Tuning an antibody Fv against an excisionase

The target is an excisionase from Pseudoalteromonas ulvae, or possibly one domain of it.

Target sequence: MKMDALNISTPLLNEILDNLVRTRVESLPKSETLPKRVYCEHYQTTAEAIRKRLSTGVWQMGVHVLKVDGAGEFIDLRAVDAWVRKQGKSCHAA

Starting antibody: VH: QVQLQQSDAELVKPGASVKISCKASGYDSDADATHWAKQKPEQGLEWIGYIFPDDGTTKYNEKFKGKATLTADKSSSTAYMQLNSLTSEDSAVYFCKRDWESHWGQGTTLTVSS VL: DIQMTQSPASLSVSVGETVTITCRASENIERYLAWYQQKQGKSPQLLVYAASNLEDGVPSRFSGSGSGTQYSLKINSLQSEDFGSYYCQHRDNKGITFGGGTRLEIK

The predicted pose of the binder on its target:
Amino acid sequence: MKMDALNISTPLLNEILDNLVRTRVESLPKSETLPKRVYCEHYQTTAEAIRKRLSTGVWQMGVHVLKVDGAGEFIDLRAVDAWVRKQGKSCHAA
Amino acid sequence: QVQLQQSDAELVKPGASVKISCKASGYDSDADATHWAKQKPEQGLEWIGYIFPDDGTTKYNEKFKGKATLTADKSSSTAYMQLNSLTSEDSAVYFCKRDWESHWGQGTTLTVSS
Amino acid sequence: DIQMTQSPASLSVSVGETVTITCRASENIERYLAWYQQKQGKSPQLLVYAASNLEDGVPSRFSGSGSGTQYSLKINSLQSEDFGSYYCQHRDNKGITFGGGTRLEIK
């Protein structure tokens, strides 16, 4: 792309910015988590449903659900995404 | 904190049936399954199955299908395991546990003796 | 079904020694593995979950590691209260499998 010969349009500038942001995000640790309550609200599920998944071994404590001292329980979205792809079902409405 | 109290030791004859109970007290969730395990003297643990007290959903280790029957009474917070057609191979300590917080009962010793 | 092969079956050691117990799965179990301690006459107690997470209240001399099919429990500087039996456990949506156990005895 030749910057000298062109008036840089807003869509092109946005594409360049998107690529720069994507590159920075990809260099960060790929860990996304939500507090369990927030996960339940966003994915239209319940704490009881999550407890049943843990109790049946469908989800694993320390993998899909993380205990954090003083902060409670969090859902590891990467682990849930991996689980969904493995099952052929969507659990988190993505 | 959940506490699990199991029924007393049993001495029974071959061919009989027995029903072992596991009563939960303290913090308790209907969504938390009650699991059962078998441990023969000086041997390892075997998983028998689980039951959810809220809807009665069960899953069994294939080895124990037909041997064990799991039931629950939600109103009394008590889970039950019935063992049928007892033989000396069923002599063991049987444990219940509430699963995701790893709370175990004290164990129930079953002795099958002629 | 997944089989768990635990070794050694028994071990005689002295207080202060370091012990490693291993558990091998018949297929990749994706770190879905726990370690339990059982003292004689007592029910099992959880030590480690998800291969390497220490349960609350477990001394830091215990550590779990491993991935794929190979997992280990390490006990540094053994104490007198650590003698007993140890079991690995795998668990998934199909059920629970225990290793054969390791009896840890005082030398």

The site centres on a helix bearing Glu48, Arg51, Lys52, Leu54, Ser55 and Thr56, continues through a loop from Gly57 to His64, and takes in Lys67 and Lys86. Antibody residues carry H: or L: for the heavy or light chain, and unprefixed residues belong to the target. Numbering is sequential along each chain. Each variant is compared with the baseline, the best design so far. All structures and outcomes here are computed predictions about the interface, not measurements.

Problem. Up, down, or flat: how does H:Ala31Lys affect predicted binding?

Solution. Flat. The alanine rests against Glu48, Arg51 and Lys52. Lysine adds a salt bridge to Glu48 but leaves Lys52, while H:Phe52 loses its packing against Ser55 and Thr56. Gains and losses may cancel, and the swap is not kept.

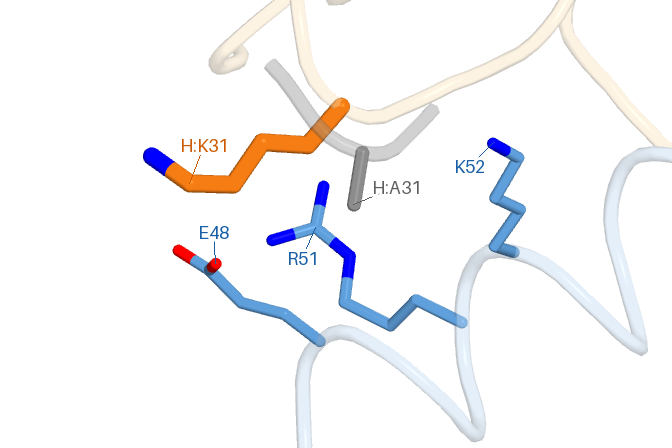
H:Ala31Lys beside Glu48, Arg51 and Lys52, with the old side chain gray, the new one orange and target residues blue. The close-ups each come from a single predicted structure, whose polar contacts are dashed; the text counts only contacts that most of the models share.

Problem. Is predicted binding impaired by L:Tyr49Thr?

Solution. Yes, impaired. This framework tyrosine lies against Met61 and Gly62, whereas threonine only grazes Met61, probably being too short to replace the ring. The salt bridge from L:Glu55 to Lys67 also disappears. The baseline stays.

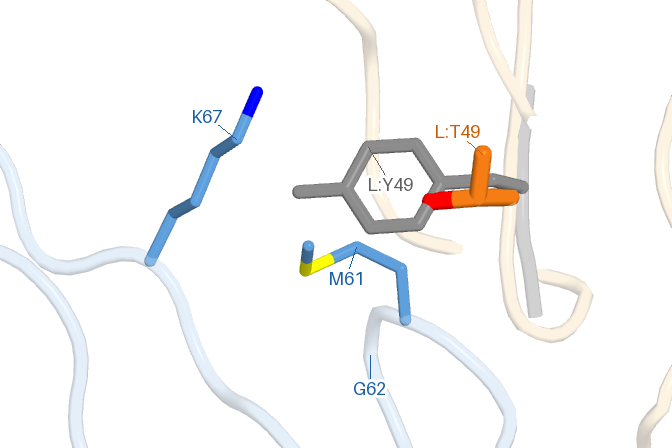
L:Tyr49Thr with Met61, Gly62 and Lys67.

Problem. Is combining H:Tyr27Arg, H:His35Tyr and L:Ala50Ile deleterious to modelled binding?

Solution. Yes, severely. In the baseline, H:His35 in CDR-H1 hydrogen-bonds to the Ser55 backbone, L:Ala50 in CDR-L2 sits against Gly62, and H:Tyr27 skims Arg51. Larger side chains may crowd the first two contacts, but the variant cannot be placed reliably on the target. It is dropped.

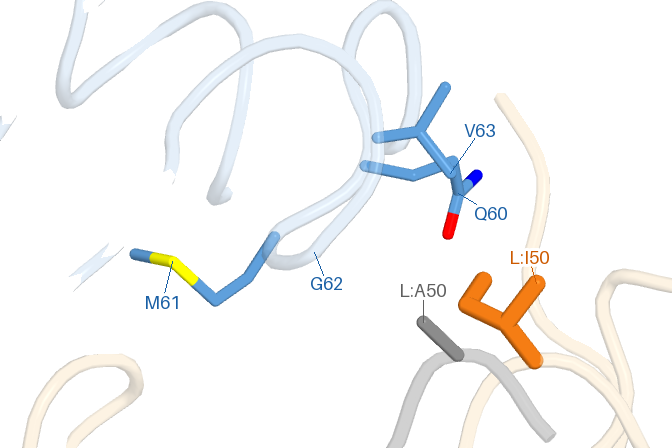
L:Ala50Ile with Gln60, Met61, Gly62 and Val63.

Problem. Does predicted binding go up, down, or stay flat with H:Glu101Gln, L:Tyr32Arg and L:Asn93Ser?

Solution. Down. H:Glu101 has no lasting contact, but L:Tyr32 in CDR-L1 covers Gln60 and Val63, and L:Asn93 in CDR-L3 meets Gly57 and Val58. Losing the aromatic ring is a plausible cost, though the new contacts are uncertain. None of the swaps is kept.

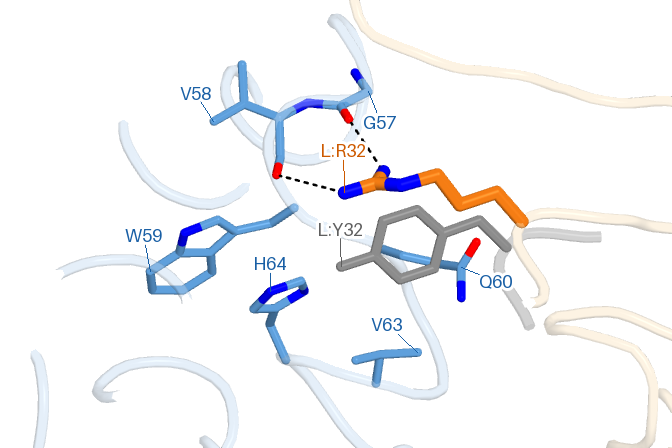
L:Tyr32Arg with the target loop around Gln60, Val63 and His64.

Problem. Is binding expected to be impaired by L:Ala50Pro?

Solution. Yes, greatly. Alanine's methyl group fits against Gly62, where the target exposes its backbone. Proline may distort CDR-L2 or crowd this close approach, although no dependable bound structure shows which. Alanine stays.

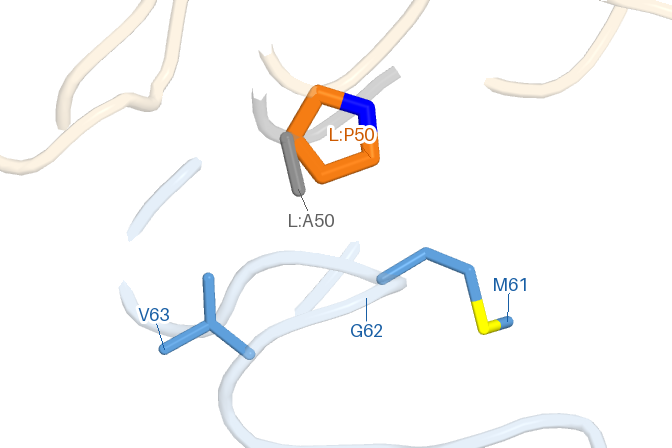
L:Ala50Pro with Met61, Gly62 and Val63.

Problem. Are H:Tyr27Ile, H:Tyr50Phe and L:Asp92Asn together deleterious to predicted binding?

Solution. Yes, deleterious. H:Ile27 gives up a faint touch on Arg51, H:Phe50 still meets Thr56, and L:Asn92 brushes the target as aspartate does. Elsewhere, H:Asp99 gains a hydrogen bond to Ser55, but those from H:His35 to Ser55 and L:Asn93 to Gly57 vanish. A poorer hold on the target backbone may explain why the baseline prevails.

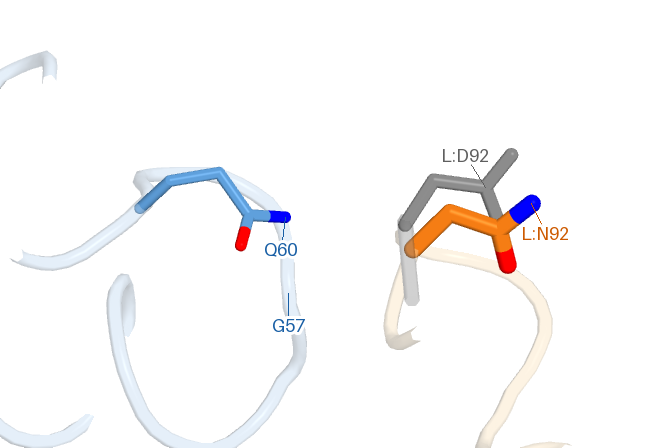
L:Asp92Asn with Gly57 and Gln60.

Problem. Up, down, or flat: where do H:Ala31Ile, L:Arg91Asn and L:Asp92Tyr take computed binding?

Solution. Far down. L:Arg91 in CDR-L3 hydrogen-bonds to the backbones of Leu54 and Ser55. Asparagine lacks that reach, while the other swaps add bulk near the helix and loop. With the variant's placement unresolved, blame cannot be assigned, and the baseline stands.

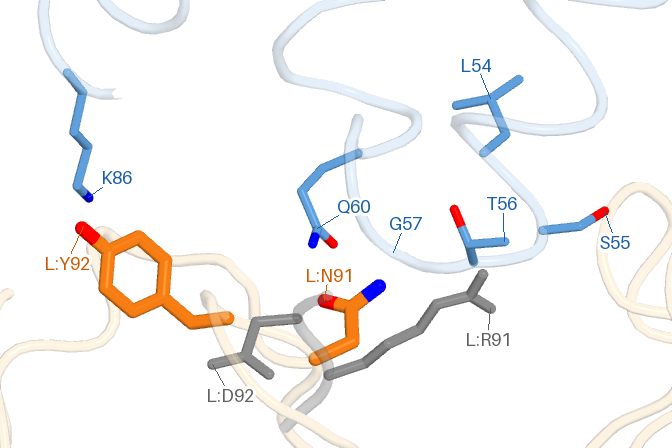
L:Arg91Asn and L:Asp92Tyr laid onto the baseline pose, near Leu54, Ser55, Gly57 and Gln60.

Problem. Is predicted binding impaired by H:Tyr50Arg, H:Asp99Asn and L:Arg91Tyr?

Solution. Yes, badly. The original residues surround the end of the helix: H:Tyr50 on Thr56, H:Asp99 on Ser55, and L:Arg91 on Ser55 and Gly57. Changing their shapes and charges together may spoil that fit. No trustworthy complex emerges, and the variant is discarded.

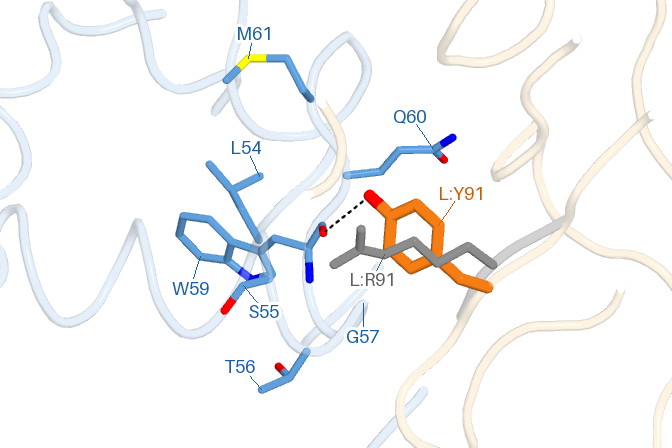
L:Arg91Tyr with Leu54, Ser55, Gly57 and Gln60.

Problem. Is the set H:Asp32Thr, H:Trp100Gln and L:Asp92His deleterious to modelled binding?

Solution. Yes, deleterious. H:Trp100 in CDR-H3 spans Arg51, Leu54 and Met61, and H:Asp32 also leans on Arg51. Polar glutamine probably covers this partly hydrophobic patch less well, but the swap is not isolated and the new geometry is unclear. The baseline holds.

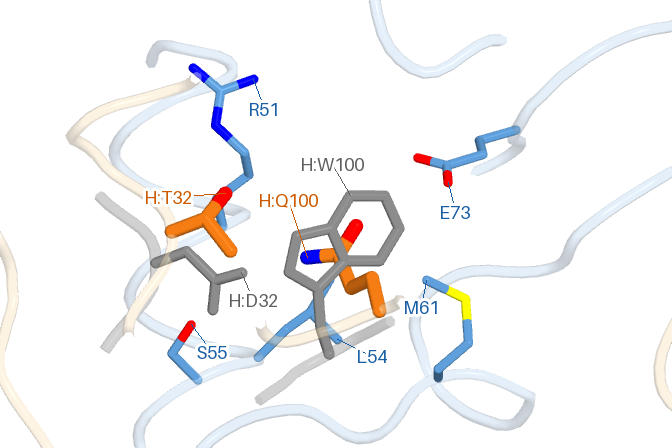
H:Trp100Gln and H:Asp32Thr with Arg51, Leu54, Ser55 and Met61.

Problem. Up, down, or flat: what is predicted for binding with H:Tyr50Trp, H:Phe52Pro and L:Asp92Leu?

Solution. Sharply down. In CDR-H2, H:Phe52 lies across Lys52, Ser55 and Thr56, with H:Tyr50 also on Thr56. Proline removes one aromatic surface, tryptophan enlarges the other, and leucine strips a charge from CDR-L3. Any could contribute, as the bound arrangement is uncertain. Nothing carries forward.

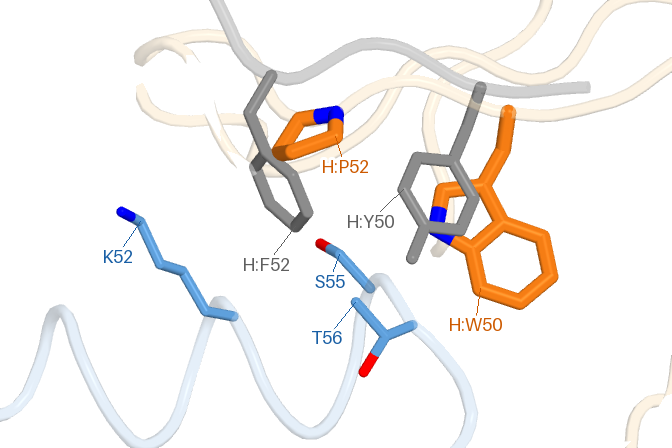
H:Phe52Pro and H:Tyr50Trp overlaid on the baseline pose, with Lys52, Ser55 and Thr56.

Problem. Is predicted binding impaired by L:Asn93Gly?

Solution. Not at all; it's enhanced. Glycine keeps the backbone hydrogen bond to Gly57 but loses the packing on Val58, and the salt bridges from H:Asp55 to Lys52 and L:Glu55 to Lys67 go too. These contacts do not explain the gain; perhaps glycine lets CDR-L3 turn with less strain. This variant becomes the baseline.

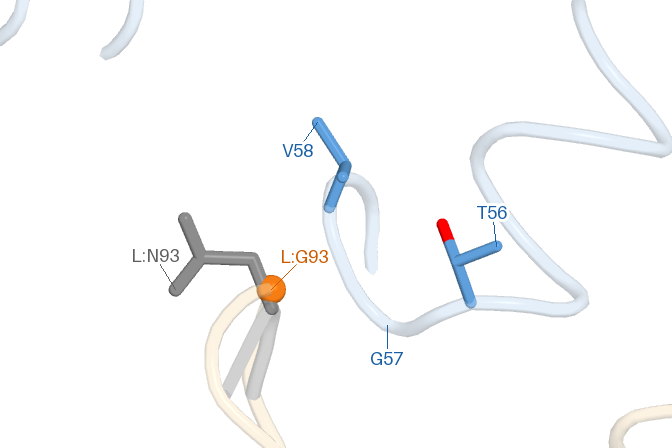
L:Asn93Gly with Thr56, Gly57 and Val58.

Problem. Are H:Ser29Asp, H:Ala31Val and L:Arg91Ala together deleterious to predicted binding?

Solution. No; they are advantageous. H:Asp29 turns a hydrogen bond with Arg51 into a salt bridge, despite the like charge of nearby Glu48. H:Val31 reaches Lys52 as well as Glu48 and Arg51, and H:Asp55 regains its bridge to Lys52. L:Ala91 gives up arginine's bonds to Leu54 and Ser55 but keeps its backbone bond to Gln60. A better fit along the helix may outweigh that loss, though no single swap can be credited. All three join the baseline.

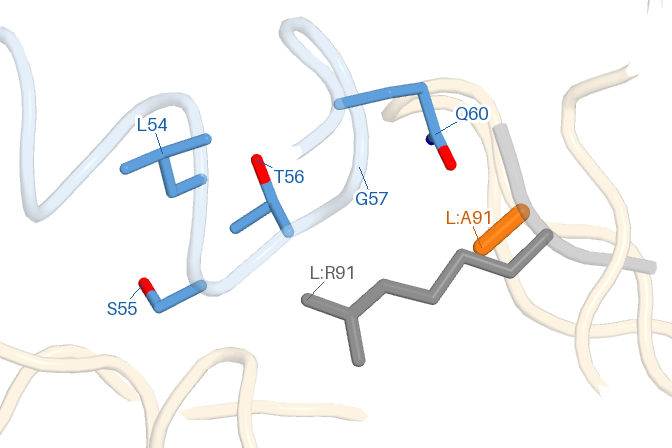
L:Arg91Ala with Leu54, Ser55, Gly57 and Gln60.

Problem. Up, down, or flat: how do H:Trp100Met, L:Asn53Phe and L:Asp92Trp affect computed binding?

Solution. Steeply down. H:Trp100 now rests on Leu54, Met61 and Lys67, while L:Asn53 and L:Asp92 only skim the target. Methionine lacks tryptophan's broad face, and the added rings may not fit, but the model is too uncertain to tell. The variant is set aside.

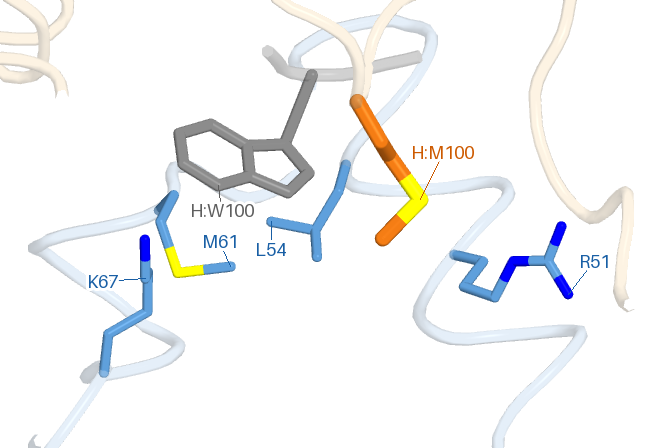
H:Trp100Met laid onto the baseline pose, with Arg51, Leu54, Met61 and Lys67.

Problem. Is modelled binding impaired by H:Asp29Tyr, L:Glu30Asp and L:Ala91Lys?

Solution. Yes, heavily. H:Tyr29 forfeits the salt bridge to Arg51, the shorter L:Asp30 no longer holds Lys86, and the baseline's bridge from L:Asp56 to Lys67 also breaks. L:Lys91 adds a bond to the Leu54 backbone and packs against Thr56 and Gly57, apparently too little to offset the lost charge pairs. The baseline stays.

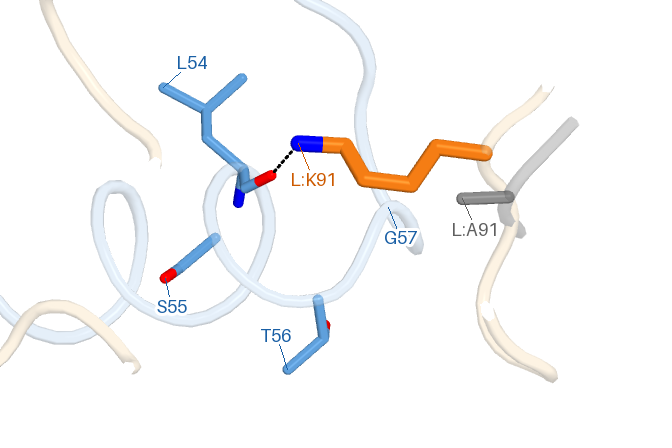
L:Ala91Lys with Leu54, Ser55, Thr56 and Gly57.

Problem. Is L:Asp92Tyr deleterious to predicted binding?

Solution. Yes, strongly. The aspartate only brushes Thr56, Gly57 and Val58, and the variant has no reliable placement, so contacts cannot explain the drop. A small acidic residue may support the shape of CDR-L3 or suit the target's positive charges, consistent with the losses in every variant that replaces it. Aspartate is retained.

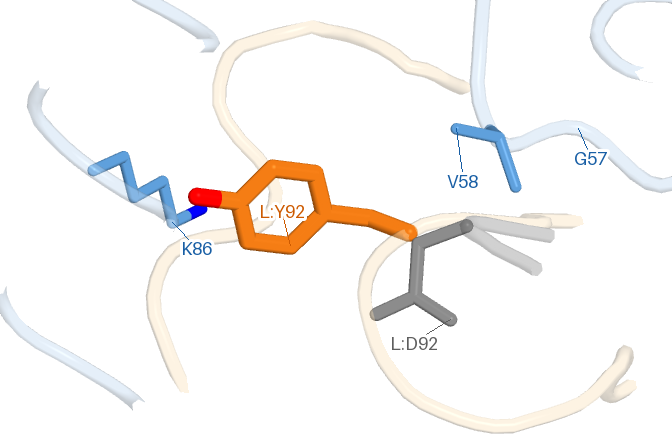
L:Asp92Tyr overlaid on the baseline pose, with Gly57, Val58 and Lys86.

Problem. Does expected binding go up, down, or stay flat with H:Tyr50Phe, L:Tyr32Phe and L:Asp56Gly?

Solution. Far down. Both rings keep their packing, and L:Phe32 even adds Val63. However, it lacks the hydroxyl for tyrosine's hydrogen bond to His64, and L:Gly56 cannot form the salt bridge to Lys67. These polar losses are the likely cost, and the swaps are dropped.

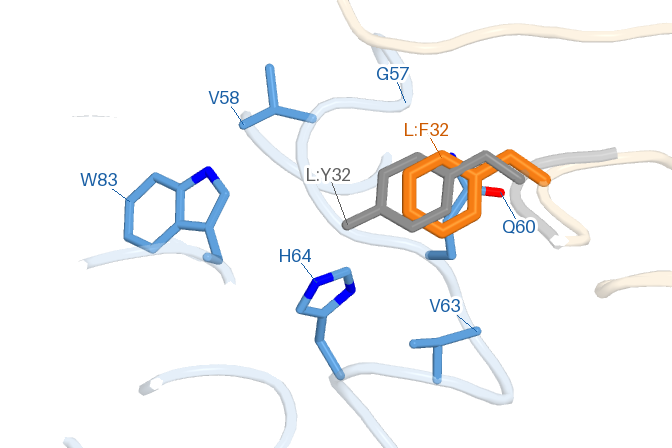
L:Tyr32Phe with Gln60, Val63, His64 and Trp83.

Problem. Is predicted binding impaired by L:Lys94Asn?

Solution. No, it's preserved. Neither residue at this CDR-L3 position keeps in contact with the target, which probably explains the tolerance. The baseline is unchanged.

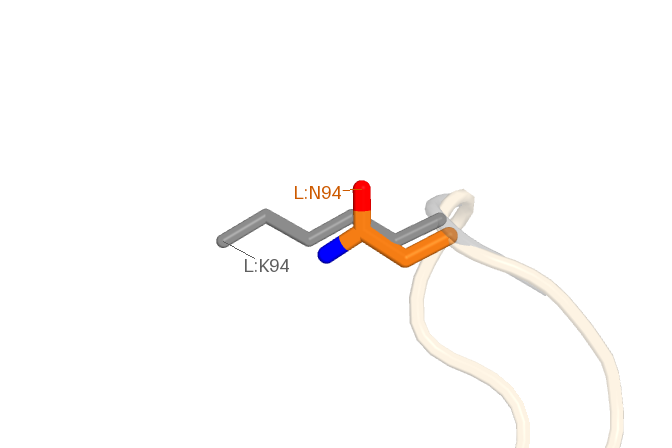
L:Lys94Asn, with no target residue near enough to draw.

Problem. Is combining H:Asp54Tyr, L:Tyr32Asn and L:Tyr49Glu deleterious to computed binding?

Solution. Yes, severely. The swaps remove the acid by which H:Asp54 pairs with Lys52, the L:Tyr32 ring on Gln60 and His64, and the L:Tyr49 ring on Met61 and Gly62. The hold on both helix and loop probably suffers, though the resulting complex is ill defined. The variant is rejected.

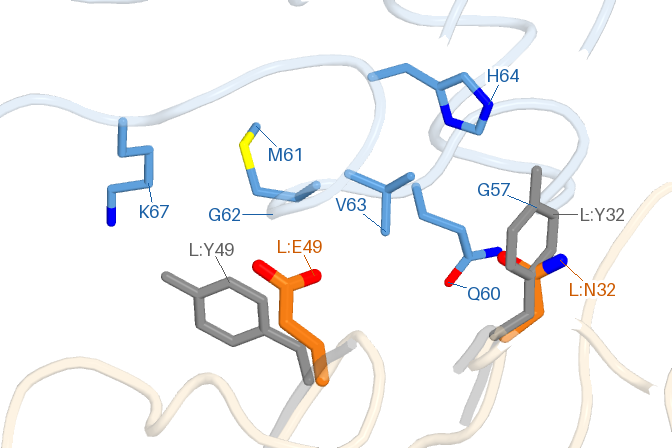
L:Tyr32Asn and L:Tyr49Glu laid onto the baseline pose, near Gln60, Met61, Gly62 and His64.

The best design carries H:Ser29Asp, H:Ala31Val, L:Arg91Ala and L:Asn93Gly. It is predicted to bind far better than the start, with moderate confidence in its modelled interface.

Final antibody: VH: QVQLQQSDAELVKPGASVKISCKASGYDDDVDATHWAKQKPEQGLEWIGYIFPDDGTTKYNEKFKGKATLTADKSSSTAYMQLNSLTSEDSAVYFCKRDWESHWGQGTTLTVSS VL: DIQMTQSPASLSVSVGETVTITCRASENIERYLAWYQQKQGKSPQLLVYAASNLEDGVPSRFSGSGSGTQYSLKINSLQSEDFGSYYCQHADGKGITFGGGTRLEIK

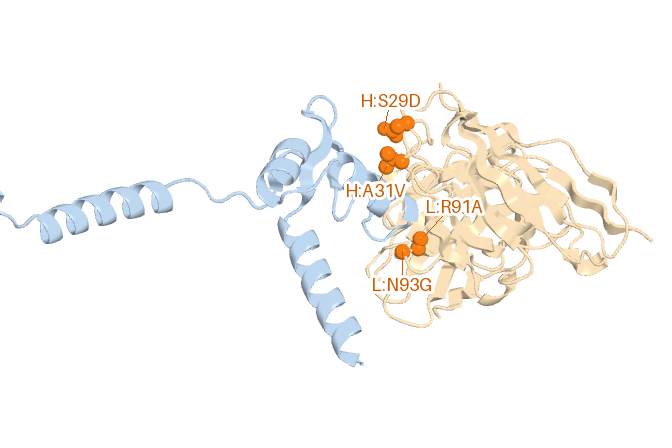
The whole final complex, with the target pale blue, the antibody pale orange and side chains that differ from the start as orange spheres.

The predictions favor acids facing this target's basic residues: H:Asp29 and H:Asp32 at Arg51, H:Asp54 and H:Asp55 at Lys52, L:Asp56 at Lys67, and L:Glu30 at Lys86. Between these they favor aromatic surfaces, with H:Tyr50 and H:Phe52 on the helix, H:Trp100 over Leu54 and Met61, and L:Tyr32 and L:Tyr49 along the loop. H:His35 adds a hydrogen bond to the Ser55 backbone. Of all these, only L:Tyr49 is tested alone.

Where the backbones draw close, the predictions favor small residues: L:Ala50, L:Gly93 and, as part of a combination with H:Asp29 and H:Val31, L:Ala91. They argue against proline in place of L:Ala50, trimming the interface rings, giving up several charge pairs at once, and replacing L:Asp92 with a bulky residue, however slight its contacts look.